# Design review: a nanobody against a CopG domain protein

The starting design was a 113-residue nanobody (VHH) that lay with its CDR2 along a strand of the target, while CDR1 and part of CDR2 met a neighbouring helix. The target was a ribbon-helix-helix CopG domain-containing protein from Actinomycetes, and the sequence used may be a single domain of it.

Target sequence: MSSTERTSERPAVADRVNVALIAEAVEALGKLQERTGLKKVDLVNRALLVYEFVDAELRAGNQVVLRDPEGRDQLVKIFL

Starting nanobody: QVQLVESGGGLVQPGRSLRLSCAASGYSFGSARLAWYRQAPGKQRELVASILGSLIEIYADSVKGRFTISRDNGKNTVYLQMNSLKPEDTAVYYCNVDYSDYWGQGTQVTVSS

Structure prediction before any mutation:
């Protein structure tokens, strides 16, 4: 295995964004790092993909529902 | 130790409203998950509503459109506004923080004609 193979495993950087995080977002980021072991950059990229998915589905008229192990549905309101 | 004190329950007629409060001590809410559960006689405790930070509210299907959860971090308090109450809402209501093992005594809500 060569170093070029390991380099090709990383996604290319397409853009950089400088942002100020509010306290609530910093707390969420910290919880996610603790649970997942992922780096901040990985978490932010994943969060944007999840955000875009949820936003698109809600605008399409779909609802977000959690189904517990007993099969009961819970309505999720997301204030995007 | 975390202490949770629920209040605001009572006996009301169907169609009326109540507002429950839960004050916490020994814990600062921050962006913690806050939730209301209820337990009717002979039934298991069930989730009624929860709120994560400022962006996500979750409601049991049976209370959708009638109940609203809210939080006031300055008062370290979570609320449950219960409108259009039905006899089926009769239960002891409990608040909870971050899925913890800590439970208060709850507050009784009785909806009866």
């Amino acid at each position: 295995m060569s170093s070029t193979e390991r380099t090709s495993e990383r996604p290319a950087v397409a853009d950089r964004v400088n942002v100020a995080l509010i306290a609530e977002a910093v707390e969420a980021l910290g919880k996610l790092q603790e649970r997942t072991g992922l780096k901040k950059v990985d978490l932010v990229n994943r969060a944007l993909l999840v955000y875009e998915f949820v936003d698109a589905e809600l605008r399409a008229g779909n609802q977000v529902v959690l189904r517990d192990p007993e099969g009961r549905d819970q309505l999720v309101k997301i204030f995007l | 130790q975390v202490q949770l004190v629920e209040s605001g329950g009572g006996l009301v007629q169907p169609g009326r409203s109540l507002r429950l409060s839960c004050a916490a001590s020994g814990y600062s809410f921050g962006s913690a998950r806050l939730a209301w559960y209820r337990q009717a006689p002979g039934k298991q405790r069930e989730l009624v509503a929860s709120i994560l930070g400022s962006l996500i509210e979750i409601y049991a299907d049976s209370v959708k459109g009638r109940f609203t959860i809210s939080r006031d971090n300055g008062k370290n308090t979570v609320y449950l506004q219960m409108n259009s109450l039905k006899p089926e809402d009769t239960a002891v209501y409990y608040c909870n923080v971050d899925y913890s093992d800590y439970w208060g005594q709850g507050t009784q809500v009785t909806v009866s004609s």

Every structure and outcome here was computed, and none was measured. Residues are numbered sequentially along each chain, not by an antibody scheme.

In the starting model, binder L55, E57 and Y59 made backbone-to-backbone hydrogen bonds with target F79, K77 and L75 respectively, as paired strands do. Side chains added to this: binder E57 rested on target F79, binder I58 on target Q74 and V76, binder Y59 on target K77, and framework K64 on target L75. At the helix, binder S31 and S54 hydrogen-bonded to target E27 and E24 respectively.

Each trial changed the binder in the baseline, meaning the best design up to that point.

## Trial 1: A32G, G53N, E57I, D98Y

Together, A32G, G53N, E57I and D98Y gave a large predicted loss, and the starting design remained the baseline. Binder A32 and G53 had only grazed target K31 and E24 respectively, binder E57 had paired with target K77, and binder D98 had no lasting contact. The variant could not be placed reliably on the target, and no single change can be blamed.

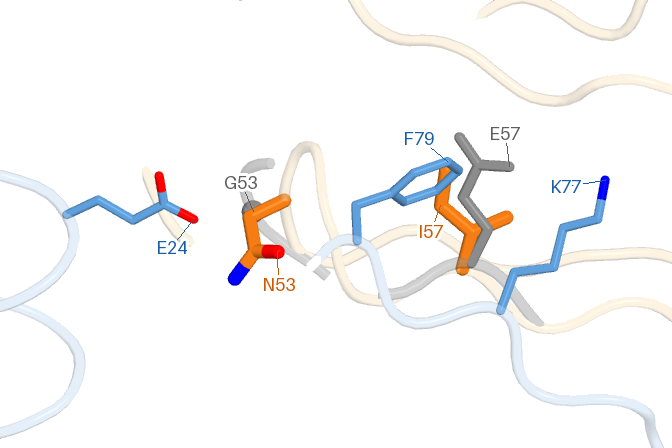
E57I and G53N overlaid on the earlier pose near target E24, K77 and F79, with old side chains gray, new ones orange and target residues blue. The close-ups each come from a single predicted structure, whose polar contacts are dashed; the description keeps to bonds found in a majority of the models.

## Trial 2: S31F, L55I, Y59E, Y99G

With S31F, L55I, Y59E and Y99G, the modelled interface improved, and all four changes entered the baseline. Binder F31 gave up the serine's hydrogen bonds to target E27 and lay against target A23, E24 and E27. Binder E59 kept the backbone bond to target L75, packed against that residue and formed a salt bridge with target K77, offering the lysine an opposite charge that tyrosine lacked.

Binder I55 kept the backbone bond to target F79, and binder position 99 stayed out of steady contact. Framework D61 also gained a backbone bond and packing with target D73, extending the pairing. This trial alone could not divide the credit.

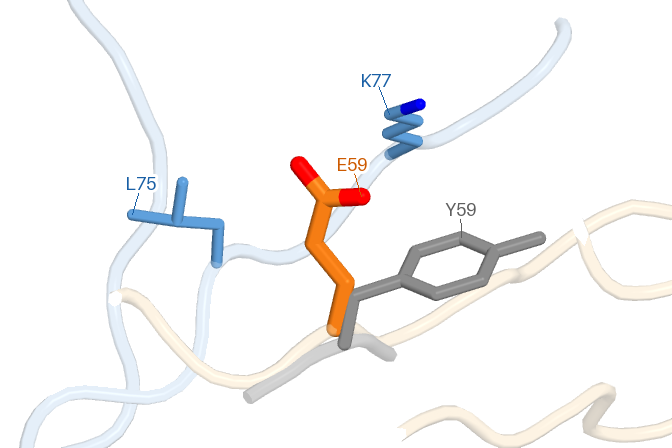
Y59E beside target L75 and K77.

## Trial 3: G53W, S100L, D101P

The combination of G53W, S100L and D101P made a better predicted binder and was carried forward. Where glycine had just brushed target E24, binder W53 spread across target E24, E27, A28 and K31. A broad indole ring can cover both an alanine and the hydrocarbon stems of charged side chains. Neither CDR3 position held a steady contact before or after, so the tryptophan was the likeliest cause, though it was not tested alone.

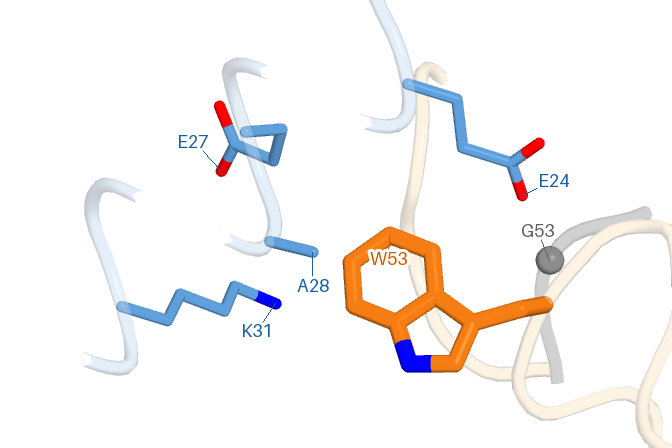
G53W with target E24, E27, A28 and K31.

## Trial 4: E57T

E57T was expected to hurt badly and was not kept. In the baseline, binder E57 by now had a salt bridge to target K77, besides its backbone bond to that residue and its packing on target F79. The threonine variant had no dependable pose. Threonine is short and neutral, so it probably lacked both the reach and the charge used here, even though it generally suits strands.

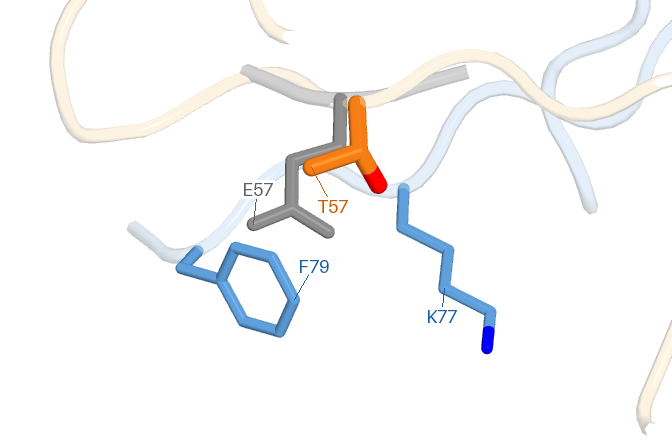
E57T next to target K77 and F79.

## Trial 5: E59Y

The reversion E59Y was far inferior by the score, so the glutamate stayed. Tyrosine preserved the backbone bond to target L75 and still leaned on target K77, but the salt bridge and the packing against target L75 disappeared. This isolated one change from trial 2 and showed that the side chain mattered even with the backbone bond intact, plausibly through its charge.

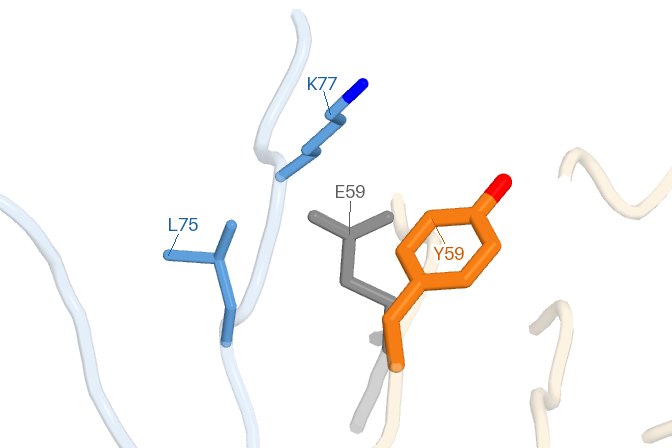
E59Y alongside target L75 and K77.

## Trial 6: I58Q

After I58Q, the modelled interface deteriorated sharply, and the baseline stood. Binder I58 had rested against target Q74, from between the binder's two salt-bridging glutamates. No reliable placement emerged for the variant. Isoleucine is hydrophobic and favors an extended backbone, so a flexible, polar glutamine may have weakened both the packing and the strand.

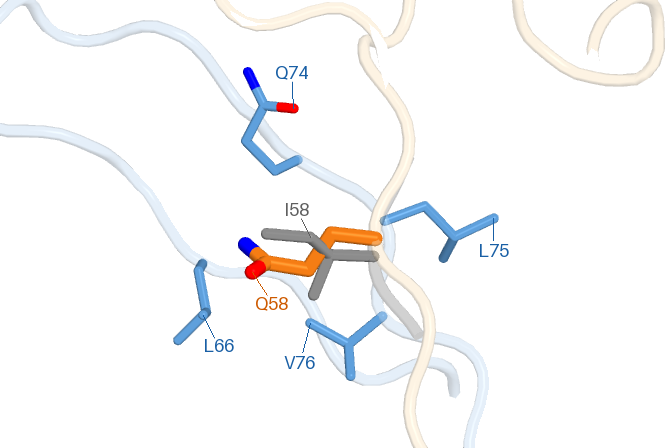
I58Q among target L66, Q74, L75 and V76.

## Trial 7: F31G, I55L, E59Y

Combining F31G, I55L and E59Y produced a poorer predicted binder, which was set aside. Binder G31 made a backbone hydrogen bond to target E27 but lost the ring's packing on the helix. Binder L55 retained its backbone bond to target F79 without packing against it, and binder Y59 again lacked the salt bridge to target K77. The loss was smaller than for E59Y alone, a difference the contacts did not clearly explain.

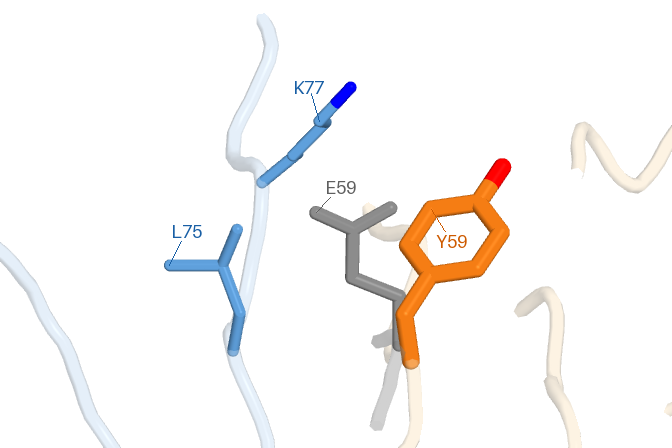
The E59Y change with target L75 and K77.

## Trial 8: F31Y, S54W, I55L, E59K

A large predicted loss followed F31Y, S54W, I55L and E59K, and none was retained. With no trustworthy pose, only the old contacts offered clues. Tryptophan removed the hydroxyl with which binder S54 had bonded to target E24, and lysine put a positive charge where binder E59 had paired with target K77. Either could have hurt, as could disturbed packing at binder positions 31 and 55.

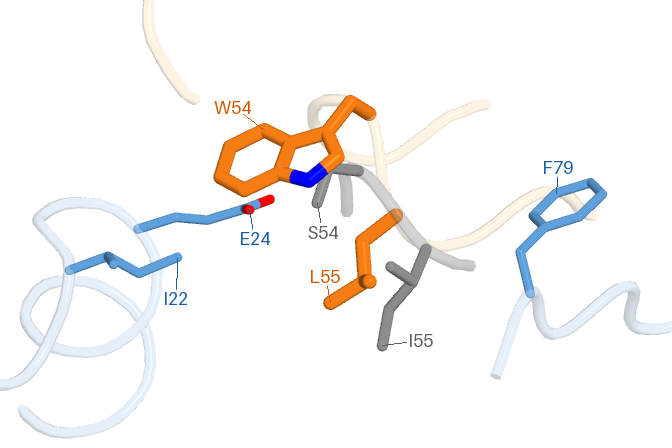
I55L and S54W laid onto the earlier pose, with target I22, E24 and F79.

## Trial 9: I56F

I56F was inferior by the score, leaving the baseline as it was. Binder I56 had made only glancing contact with target V76, K77 and F79, whereas phenylalanine packed against target I78. The added contact did not account for the loss. One possibility is that isoleucine supported the shape of CDR2 better than the bulkier ring did.

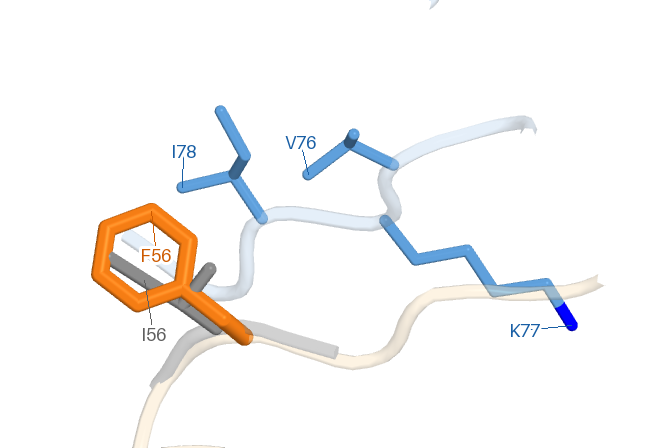
I56F near target V76, K77 and I78.

## Trial 10: R33P

R33P, in CDR1, brought a predicted gain and joined the baseline. Neither arginine nor proline touched the target consistently, so the contacts gave no explanation. Proline restricts the backbone and may have steadied the loop carrying binder F31, or removing the arginine's bulk and charge may have helped indirectly.

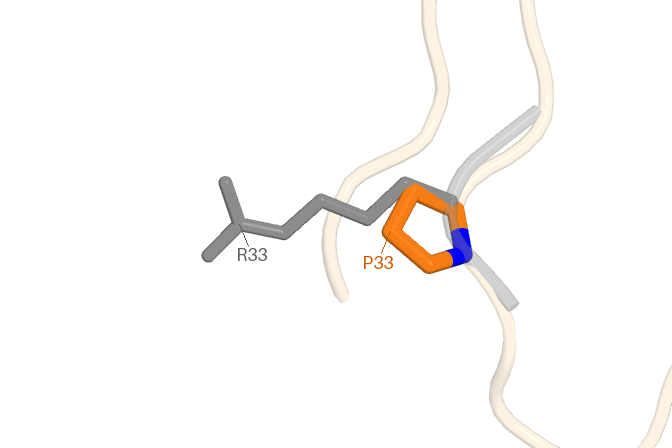
R33P, with no target residue close enough to be drawn.

## Trial 11: S54E, I55R, I56L, E59D

The CDR2 changes S54E, I55R, I56L and E59D made a much poorer predicted binder and were dropped. The variant's position on the target was uncertain, and several causes were plausible. Binder E54 brought a like charge toward target E24, and binder R55 replaced a hydrophobic partner of target F79. Binder D59 kept its charge but had less reach toward target K77, while binder L56 altered a side chain that had scarcely met the target.

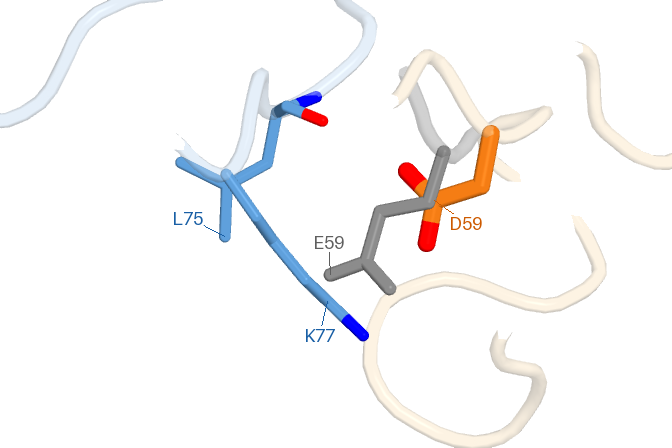
E59D beside target L75 and K77.

## Trial 12: I56T

With I56T alone, the modelled interface deteriorated greatly, and isoleucine was retained. No convincing pose was found, although the original side chain had only skimmed target V76, K77 and F79. Threonine shares isoleucine's branching next to the backbone but is smaller and polar, which suggested that branching alone was not enough.

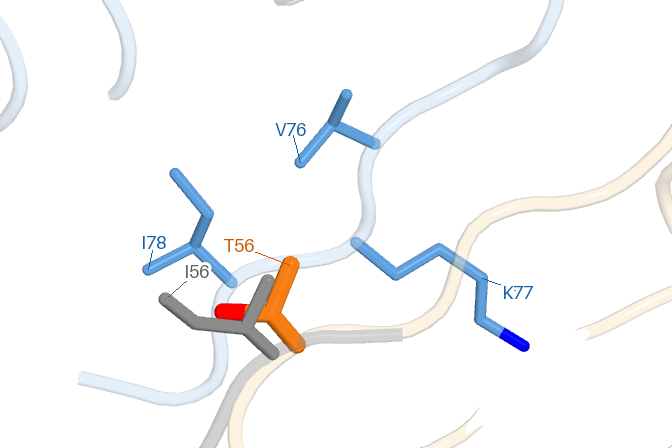
I56T superimposed on the earlier pose, near target V76, K77 and I78.

## Trial 13: F31P

F31P was expected to hurt and went no further. The phenylalanine had covered target A23, E24 and E27, while proline hardly reached target E27. Lost coverage of the helix was the simplest reading, though proline's backbone constraint may also have contributed.

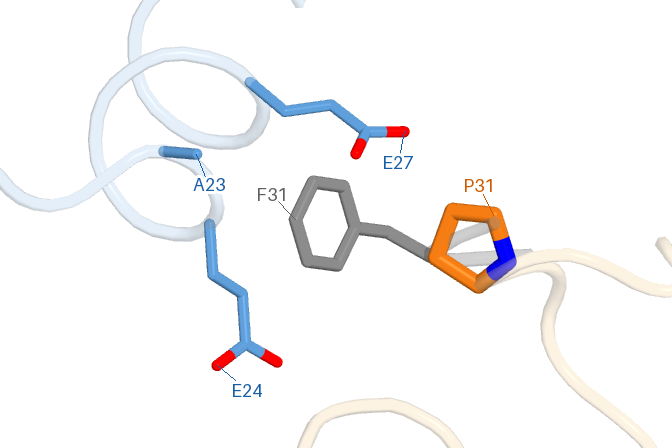
F31P with target A23, E24 and E27.

## Trial 14: I56D

For I56D the predicted loss was large, and the baseline was unchanged. Isoleucine's light contacts with the target strand gave way to a model with no reliable placement. Both polar replacements, threonine and aspartate, had now fared worse than phenylalanine. That pattern suggested a need for hydrophobicity at binder position 56, with size or shape also playing a part.

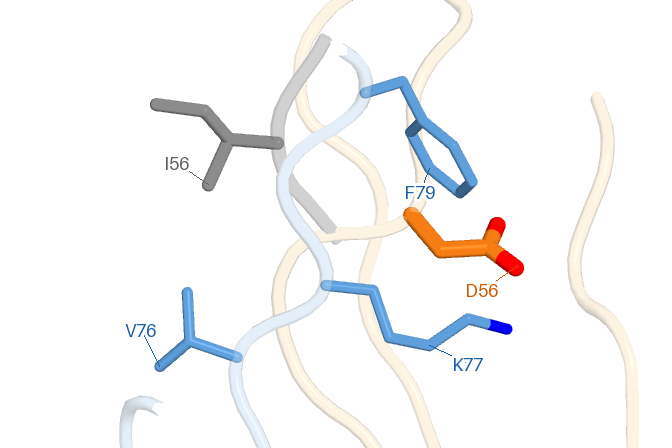
I56D overlaid on the earlier pose, with target V76, K77 and F79.

## Trial 15: W53Q, I55V, E57W, I58W

The variant carrying W53Q, I55V, E57W and I58W was far inferior by the score and was discarded. It could not be positioned with confidence. The changes removed the indole from the target helix, shortened the side chain against target F79, took away a charge paired with target K77 and added bulk near target Q74. Any of these might have contributed.

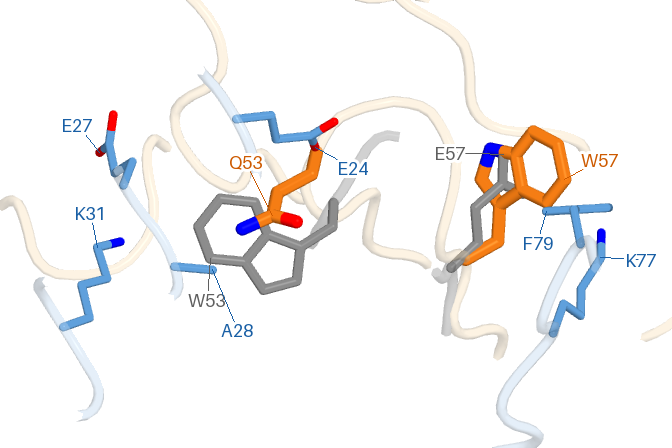
E57W and W53Q laid onto the earlier pose, with target E24, E27, A28, K31, K77 and F79.

## Trial 16: F31G, W53G, E59Y

Applying F31G, W53G and E59Y gave a far poorer predicted binder, so the baseline held. Binder G31 had no stable contact, binder G53 only grazed target E24, and binder Y59 kept its backbone bond to target L75 but had no salt bridge to target K77. The surviving backbone bond apparently could not make up for losing both rings on the helix along with a charge pair.

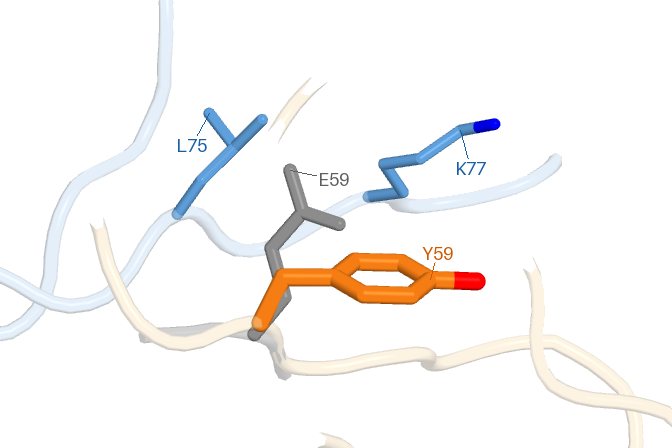
E59Y shown with target L75 and K77.

## The final design

The best design overall came from trial 10 and carried S31F, R33P, G53W, L55I, Y59E, Y99G, S100L and D101P. It was a far better predicted binder than the start, with an interface modelled at moderate confidence.

Final nanobody: QVQLVESGGGLVQPGRSLRLSCAASGYSFGFAPLAWYRQAPGKQRELVASILWSIIEIEADSVKGRFTISRDNGKNTVYLQMNSLKPEDTAVYYCNVDGLPYWGQGTQVTVSS

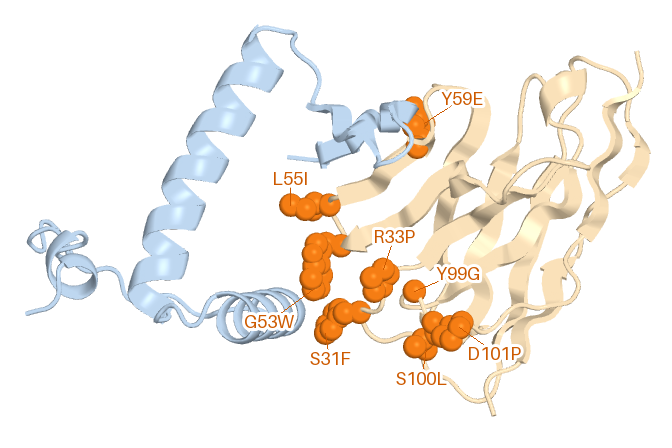
The whole final complex, with the target pale blue, the binder pale orange and side chains that differ from the start as orange spheres.

## What this target wants from a binder

The predictions favored a binder that paired with the target strand, with binder I55, E57, E59 and D61 bonded through the backbone to target F79, K77, L75 and D73 respectively. Glutamates at binder positions 57 and 59 both formed salt bridges with target K77, and a single neutral replacement at either was very costly. Isoleucine was preferred at binder positions 56 and 58, even though the former made little contact. Binder I55 and K64 packed against target F79 and L75 respectively, but neither was tested alone.

On the target helix, the models favored aromatic cover from binder F31 and W53, beside a small hydrogen-bond donor, binder S54, facing target E24. The evidence for positions 53 and 54 came only from combined changes. Proline was favored over arginine at binder position 33 without steady contact, while the CDR3 changes had no separately demonstrated value.

The predictions argued against polar residues at binder positions 56 and 58, phenylalanine at 56, loss of either glutamate, and stripping the rings from 31 and 53. More tentatively, they also disfavored a bulky or acidic residue at binder position 54 and a positive charge at 59.